# Reading an antibody interface, substitution by substitution

The target is Holo, a protein from Actinomycetes; the sequence used here may be just one domain of it. The binding site covers a helical surface of mixed acidic and hydrophobic side chains, along with neighboring loops.

Target sequence: MTQQTTAPIDVIKEWILGKHEDRTDVAADEDLIENRLVDSLSFVEFVFLIEETAGVEIDLDNLDINDVRTLDAIEKRFLAG

Starting antibody Fv: VH: QVQLQESGPGLVKPSETLSLTCTVSGFSDGIFSSHWVRQAPGKGLEWLGVILERRYTNYNTPFTSRLTISVDTSKNQFSLKLSSVTAADTAVYYCARRAVGEDEHWGQGTLVTVSS VL: EIVLTQSPDFQSVTPKEKVTITCRASQSVGRSLHWYQQKPDQSPKLLIKHVSTLESGIPSRFSGSGSGTDFTLTINSLEAEDAATYYCQQRSNFRVTFGQGTKLEIK

Computed backbone of the complex, before any changes:
């Protein structure tokens, strides 16, 4: 499994699912934070993952948490090319 | 402490595939991105691509048809394959990684010469 | 593709002098602009990340400034060990690119 044209948002979704063995899916409008799919322990890794998949660098001091609250928000804010 | 080491043949014939491996030691268990960068003799740095979470790849535009980056987690390695090489692909090849909360780490580089 | 153009390509400098290297991006990179030092036969070393943040262990004589498209690396009192090639790098827009490099030599 070496080649990958995986959509960038799917990398983030798969990382989330990998940390939550009892889940088979995450809806695109599902609140990742309120539903504890991303919490304070995993937040730094989550931001790093967004940065590396998007090819951007996120200023945490100026980050609006609503931009990362759902898969749809992440894709719109960071991954729309 | 993380260390990276490139390995592979130093001489590759034109039209063949250049294949390199980066071995990572001192690994922590967070997430990280793994990069390949090259530098032709006397020239500047050229980013080739990245692999993240074993499956997301993003390649620099000139290399999208020739480059494959892959991971072998059982060996703590990631690899580069560059097909159809020419003399223009002669360079020092570096592997590098970025990780949460850690300094950026680079290998020492390995020269690959493309010559008949 | 975002092109980074450094100036100058080469500079011969005297110890203790202030050295300024510029990097111009073809479009805005925000704060995604980093500086690397590379000495002969060595791998590149990250000096400054996010325009102005020094990497750990980097001497305070190095500083960075700028925003958007225009960035500057400054060495405030050059030491002999600072002779090297310096590269700016950006990581915006799904691609990583480097400037062409600026070589500093000691007079």
């Amino acid at each position: 499994m070496t080649q990958q044209t995986t959509a960038p948002i799917d990398v983030i979704k798969e990382w989330i699912l990998g940390k939550h063995e009892d889940r088979t899916d995450v809806a695109a409008d599902e609140d990742l934070i309120e539903n504890r799919l991303v919490d304070s322990l995993s937040f730094v890794e989550f931001v790093f993952l967004i940065e590396e998949t998007a090819g951007v660098e996120i200023d945490l001091d100026n980050l609006d948490i609503n931009d990362v609250r759902t898969l749809d928000a992440i894709e719109k804010r960071f991954l729309a090319g | 402490q993380v260390q990276l080491q490139e390995s592979g043949p130093g001489l590759v014939k034109p039209s063949e595939t250049l294949s390199l491996t980066c071995t990572v030691s001192g690994f922590s268990d967070g997430i990280f991105s793994s990069h390949w960068v090259r530098q032709a003799p006397g020239k500047g740095l050229e980013w080739l691509g990245v692999i993240l979470e074993r499956r997301y790849t993003n390649y620099n535009t000139p290399f999208t048809s020739r480059l494959t980056i892959s991971v072998d987690t059982s060996k703590n390695q990631f690899s580069l394959k560059l097909s159809s090489v020419t003399a223009a692909d002669t360079a020092v090849y570096y592997c590098a990684r970025r990780a949460v909360g850690e300094d950026e780490h680079w290998g020492q580089g390995t020269l690959v010469t493309v010559s008949s | 593709e975002i092109v980074l153009t450094q100036s100058p390509d080469f500079q011969s400098v005297t110890p203790k002098e202030k050295v300024t290297i510029t990097c111009r991006a073809s479009q805005s990179v925000g704060r995604s602009l980093h500086w690397y030092q590379q000495k002969p036969d060595q791998s590149p070393k990250l000096l400054i990340k996010h325009v102005s943040t020094l990497e750990s262990g980097i001497p305070s004589r190095f500083s960075g400034s700028g925003s958007g498209t225009d960035f500057t690396l400054t060495i405030n009192s050059l030491e002999a060990e600072d002779a090297a090639t310096y590269y700016c790098q950006q990581r915006s827009n799904f691609r990583v690119t480097f400037g062409q490099g600026t070589k500093l030599e000691i007079k």

Every structure and binding outcome here is computed rather than measured. Numbering is sequential along each chain, without an antibody scheme. Binder residues are marked heavy or light, and the template is the best design so far.

## 1. Light Arg91 to Ser and Phe94 to Gly

In CDR-L3, light Arg91 forms a salt bridge with target Glu57, while light Phe94 rests against target Ala54 and Leu79. The doubly substituted binder is predicted to grip the target less tightly, so the template stays.

Its pose is too uncertain to interpret. Losing either the charge or the ring could be responsible.

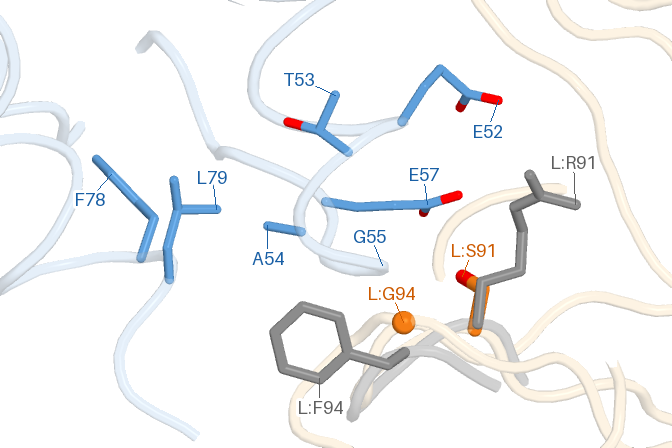
Light Arg91 to Ser and Phe94 to Gly, laid onto the earlier pose, with old side chains gray, new ones orange, and target residues including Ala54, Glu57 and Leu79 blue. Throughout, dashed lines are the polar contacts of just the one model drawn; some don't hold up in repeat predictions, and the text doesn't count them.

## 2. Heavy Val100 to Pro

Heavy Val100, in CDR-H3, lies against target Val44, Glu45 and Phe48. Once proline is introduced, the antibody is predicted to bind more tightly, and this design becomes the template.

Proline keeps those partners. The heavy Ile31 backbone gains a hydrogen bond to target Glu45, and heavy Tyr59 meets target Gln3. Proline's compact ring may steady the loop against the helix.

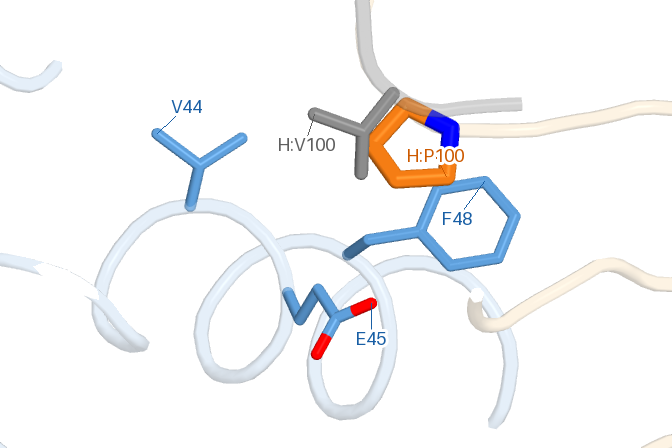
Heavy Val100 to Pro, beside target Val44, Glu45 and Phe48.

## 3. Light Ser32 to Thr

Light Ser32, in CDR-L1, only grazes target Glu57. Threonine here, compared with the template, produces about equivalent predicted binding and is not kept.

It makes fuller contact with target Glu57, but heavy Tyr59 loses target Gln3. The two changes may offset each other.

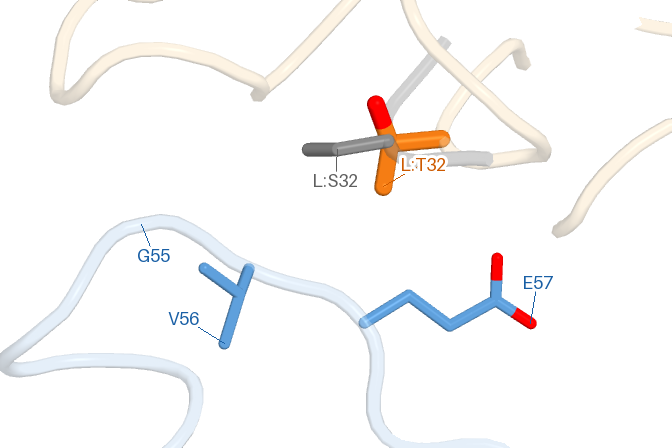
Light Ser32 to Thr, near target Gly55, Val56 and Glu57.

## 4. Light Arg31 to His

Neighboring light Arg31 also just brushes target Glu57. The histidine form is predicted to grip about as tightly, leaving the template unchanged.

Histidine settles against target Asp59, while heavy Ile31 loses its backbone hydrogen bond to target Glu45. This peripheral arginine apparently contributes little.

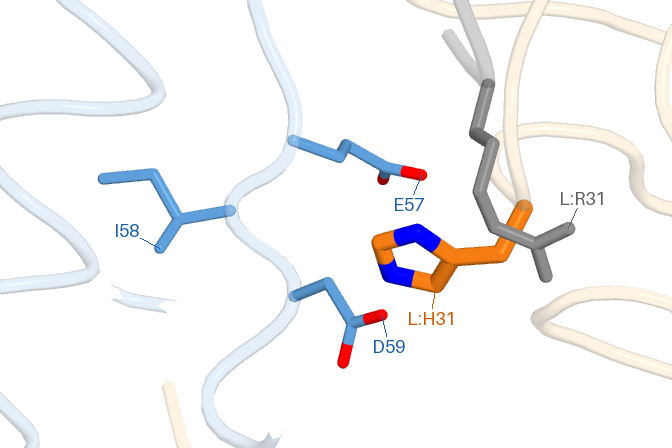
Light Arg31 to His, near target Glu57, Ile58 and Asp59.

## 5. Heavy Pro100 to Tyr

Heavy Pro100 contacts target Val44, Glu45 and Phe48. Once tyrosine is introduced, the antibody becomes a weaker binder in the model, so proline stays.

Tyrosine touches the same residues, and heavy Ile31 even reaches target Trp15, so contacts do not explain the decline. Proline's backbone restraint may matter more than added surface.

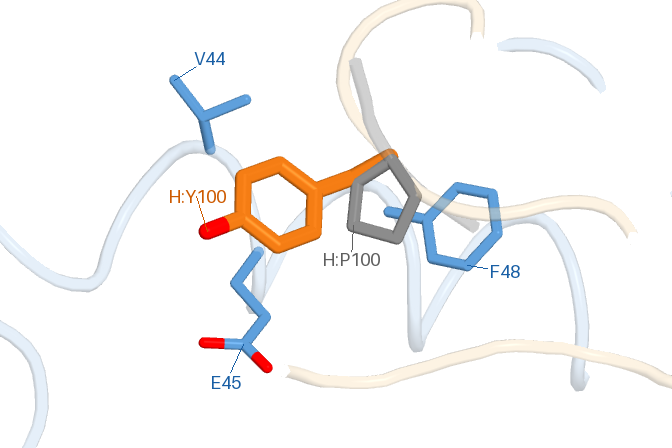
Heavy Pro100 to Tyr, beside target Val44, Glu45 and Phe48.

## 6. Light Arg31 to Thr and Ser92 to Gln

Light Arg31 skims target Glu57, and light Ser92, in CDR-L3, scarcely reaches target Gly55. Together the substitutions produce tighter predicted binding, and both enter the template.

Light Thr31 makes no consistent contact, whereas light Gln92 hydrogen-bonds to the backbone of target Glu57. Glutamine's longer reach is a plausible explanation, but neither substitution is tested alone.

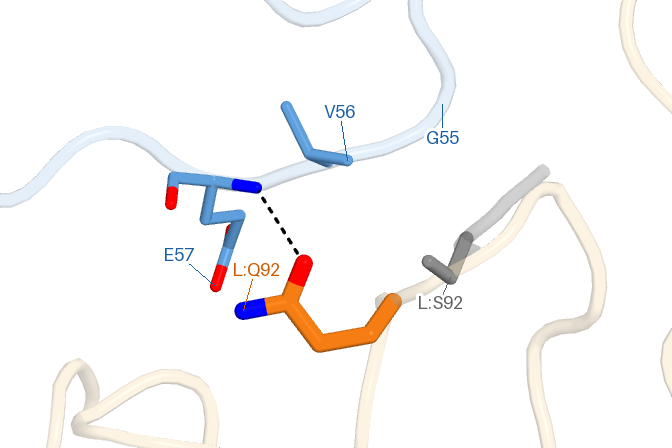
Light Ser92 to Gln, near target Gly55, Val56 and Glu57.

## 7. Light Phe94 to Gly

Light Phe94 now covers target Thr53, Ala54 and Gly55, sharing a backbone hydrogen bond with the last. The glycine form is expected to grip less tightly and is set aside.

Glycine only grazes target Ala54 and Gly55. Light Ser32 releases target Glu57, although light His34 and His50 gain contact with it. Removing the side chain probably costs packing and loosens the loop.

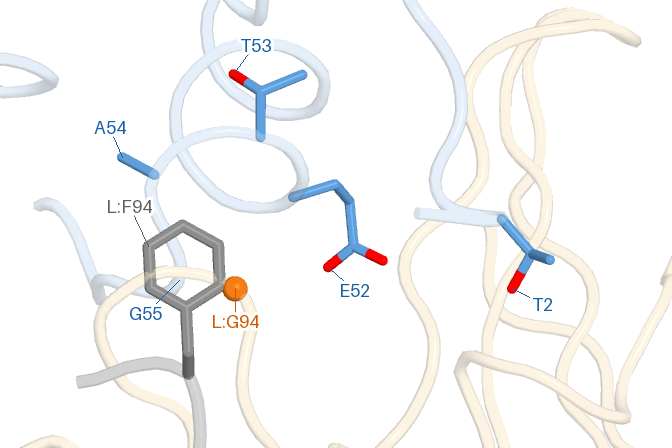
Light Phe94 to Gly, beside target Thr53, Ala54 and Gly55.

## 8. Heavy Ser33 to Lys

Heavy Ser33, in CDR-H1, sits against target Glu52 and hydrogen-bonds to it. With lysine introduced, the antibody is predicted to become a weaker binder, so serine stays.

Lysine instead contacts target Phe48 and forms a salt bridge with target Glu51. The pose shifts, taking heavy Ile31 and Leu52 off target Leu49. Despite its complementary charge, lysine seems too long for serine's place.

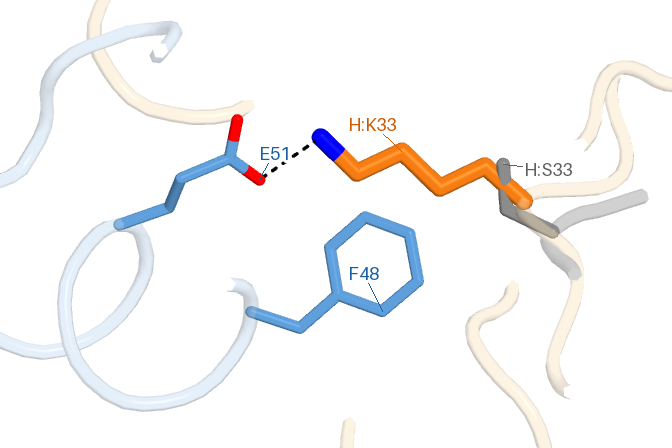
Heavy Ser33 to Lys, near target Phe48 and Glu51, with the old binder laid onto the new pose.

## 9. Heavy Arg98 to Asn

Heavy Arg98, in CDR-H3, leans on target Phe48 and forms salt bridges with target Glu52 and Glu57. Asparagine produces looser computed binding than the template and is dropped.

It hardly reaches target Phe48 and Glu52, and heavy Pro100 loses target Val44. This position likely needs arginine's length and positive charge.

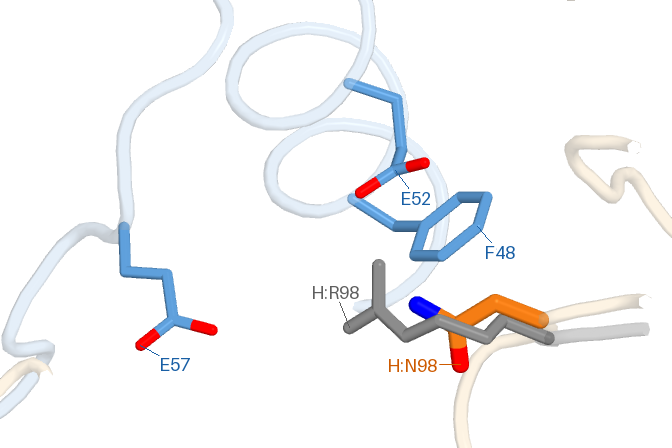
Heavy Arg98 to Asn, near target Phe48, Glu52 and Glu57.

## 10. Heavy Ile31 to Leu

Heavy Ile31, in CDR-H1, nestles against target Glu45, Phe48 and Leu49. The leucine form is predicted to grip about as tightly, so the template stands.

Leucine keeps these partners and adds a hydrogen bond from its backbone to target Glu45. The patch appears to accept either similarly sized aliphatic side chain.

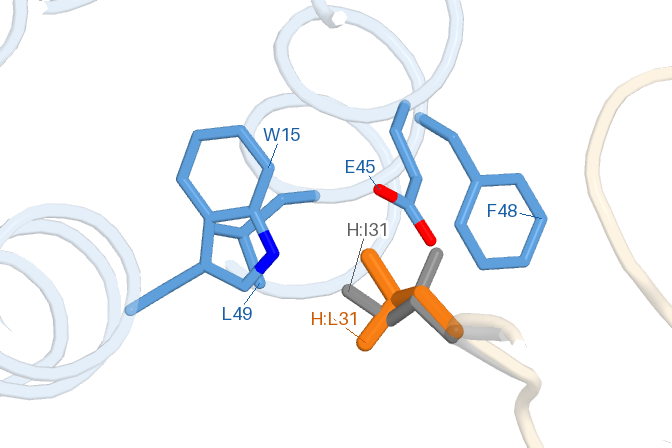
Heavy Ile31 to Leu, beside target Glu45, Phe48 and Leu49.

## 11. Light Phe94 to Ile

Light Phe94 lies along target Thr53 to Gly55. Once isoleucine is introduced, the modelled binder becomes neither clearly tighter nor weaker, and phenylalanine stays.

Isoleucine preserves both packing and the backbone hydrogen bond with target Gly55, while heavy Leu52 picks up target Thr53. A substantial hydrophobic side chain seems sufficient here, even without a ring.

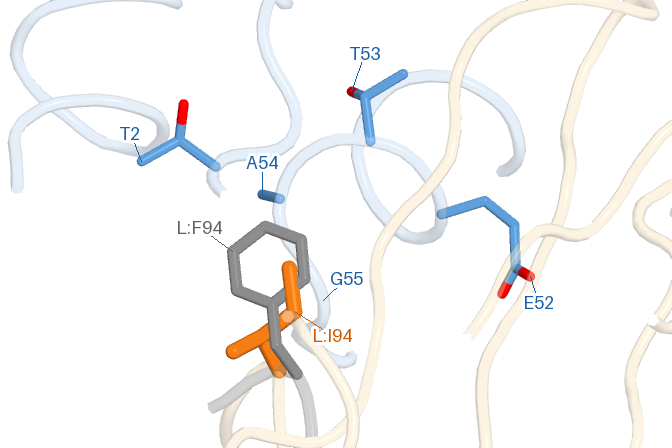
Light Phe94 to Ile, beside target Thr53, Ala54 and Gly55.

## 12. Light Arg91 to Tyr

Light Arg91 lies against target Glu57 in a salt bridge. Tyrosine, compared with the template, produces roughly equivalent predicted binding and is not adopted.

It contacts target Glu52 and hydrogen-bonds to its backbone. The pose shifts, moving heavy Tyr56 toward target Glu14 and Trp15. These new interactions may compensate for the lost salt bridge.

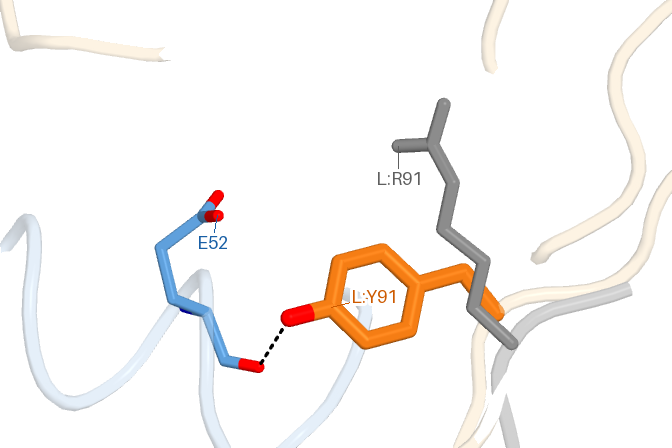
Light Arg91 to Tyr, near target Glu52, with the old binder laid onto the new pose.

## 13. Light Asn93 to Leu

Light Asn93, in CDR-L3, shares a backbone hydrogen bond with target Gly55. The leucine form is predicted to grip far more tightly and becomes the template.

Leucine rests against target Leu79 and Gly81, and its backbone now pairs with that of target Ala54. The pose shifts: heavy Leu52 gains target Phe48, and heavy Tyr56 trades target Pro8 and Thr53 for Glu14 and Trp15. Design 12 shows similar heavy-chain changes without a benefit, so hydrophobic packing at the target's C-terminus is the likelier cause.

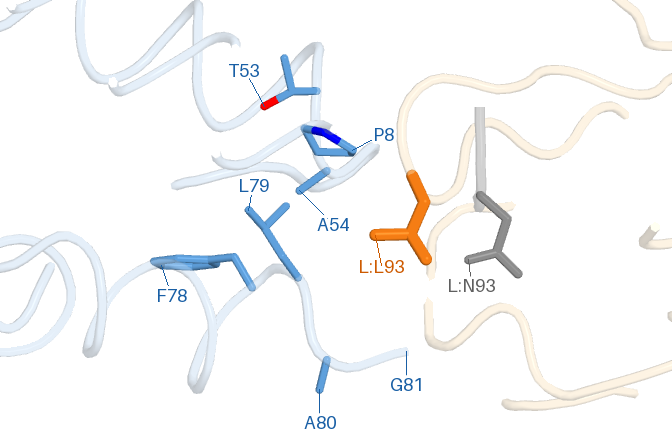
Light Asn93 to Leu, near target Ala54, Leu79 and Gly81, with the old binder laid onto the new pose.

## 14. Light Phe94 to Trp

In this template, light Phe94 meets target Thr53 through packing and a backbone hydrogen bond. Once tryptophan is introduced, the antibody is predicted to become a far weaker binder, so phenylalanine remains.

The backbone bond switches to target Gly55 and the pose shifts. Heavy Leu52 loses target Phe48, and heavy Tyr56 returns toward target Pro8. The larger ring may not fit the arrangement adopted with light Leu93.

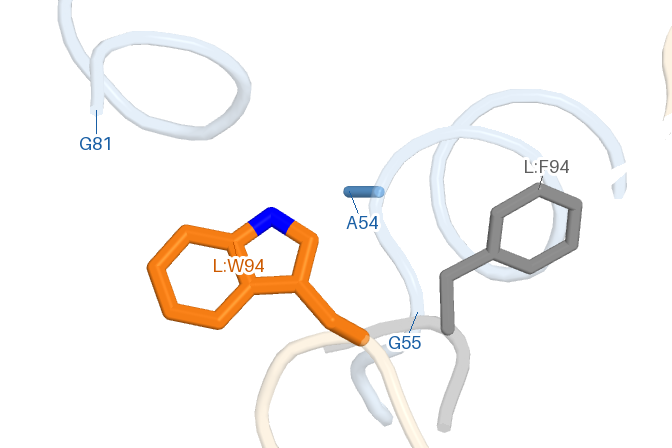
Light Phe94 to Trp, near target Ala54, Gly55 and Gly81, with the old binder laid onto the new pose.

## 15. Heavy Gly30 to Leu and light Arg91 to Tyr

Heavy Gly30, in CDR-H1, grazes target Glu45, and light Arg91 now only brushes target Ala54 and Gly55. The pair produces far looser predicted binding than the template, and neither is kept.

Heavy Leu30 contacts target Glu45, and light Tyr91 again engages target Glu52, so contacts do not explain the loss. Glycine's flexibility may matter, but blame is uncertain because tyrosine is tested alone only in an earlier template.

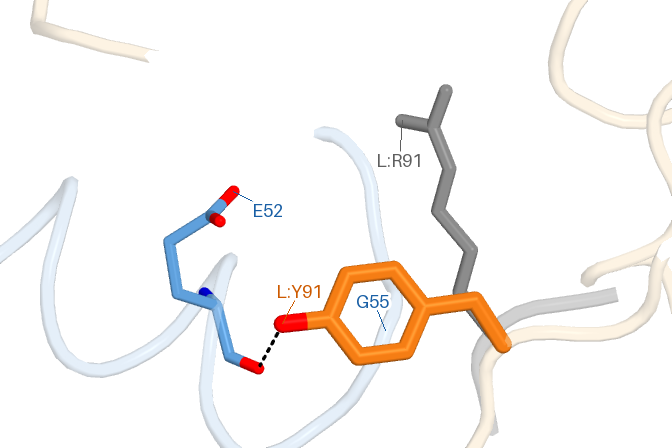
Light Arg91 to Tyr, near target Glu52 and Gly55.

## 16. Heavy Gly30 to Lys and Ile31 to Tyr

Heavy Gly30 skims target Glu45, while heavy Ile31 contacts target Glu45, Phe48 and Leu49. The doubly substituted form is predicted to grip less tightly, so the template holds.

Lysine finds no steady partner, and tyrosine exchanges target Leu49 for Val44. Heavy Arg98 loses target Phe48, heavy Pro100 loses target Val44, and heavy Glu53 approaches the like-charged target Glu45. Crowding and repulsion may both contribute, though the substitutions' effects cannot be separated.

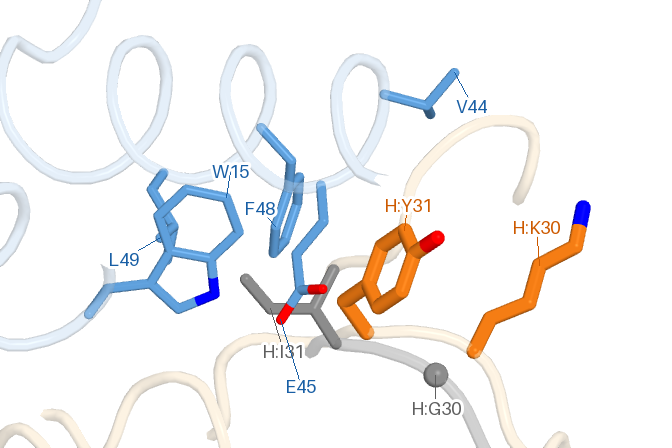
Heavy Gly30 to Lys and Ile31 to Tyr, near target Val44, Glu45, Phe48 and Leu49.

## What this target wants from a binder

Design 13 is the best overall, with a confidently modelled interface and far tighter predicted binding than the start. It carries heavy Val100 to Pro, plus light Arg31 to Thr, Ser92 to Gln and Asn93 to Leu.

Final sequence: VH: QVQLQESGPGLVKPSETLSLTCTVSGFSDGIFSSHWVRQAPGKGLEWLGVILERRYTNYNTPFTSRLTISVDTSKNQFSLKLSSVTAADTAVYYCARRAPGEDEHWGQGTLVTVSS VL: EIVLTQSPDFQSVTPKEKVTITCRASQSVGTSLHWYQQKPDQSPKLLIKHVSTLESGIPSRFSGSGSGTDFTLTINSLEAEDAATYYCQQRQLFRVTFGQGTKLEIK

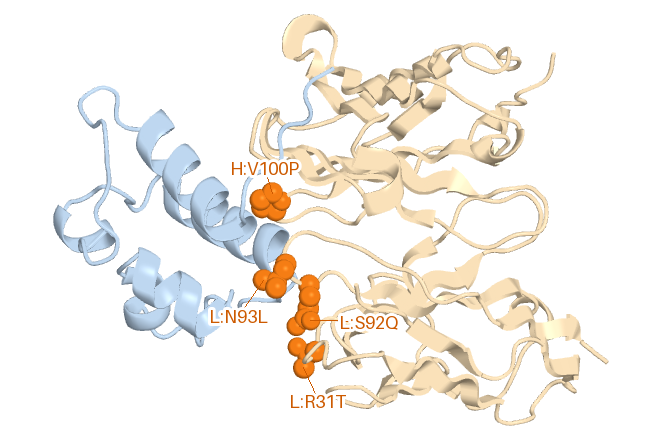
The whole final complex, with the target pale blue, the binder pale orange, and side chains that differ from the start as orange spheres.

On the helical patch around target Val44, Phe48 and Leu49, the predictions favor compact hydrophobic residues: proline at heavy 100 and isoleucine or leucine at heavy 31. At target Glu52, they favor small, polar heavy Ser33 and long, positive heavy Arg98. Heavy Leu52 and Tyr56 also line the interface, though neither is varied.

In the light chain, the predictions favor leucine at 93, against the target's C-terminus, and phenylalanine at 94, where isoleucine also serves in an earlier template. Light Thr31 and Gln92 are supported only as a pair.

They disfavor glycine or tryptophan at light 94, tyrosine at heavy 100, lysine at heavy 33 and asparagine at heavy 98. Replacing heavy Gly30 deserves caution, although that evidence comes only from paired substitutions.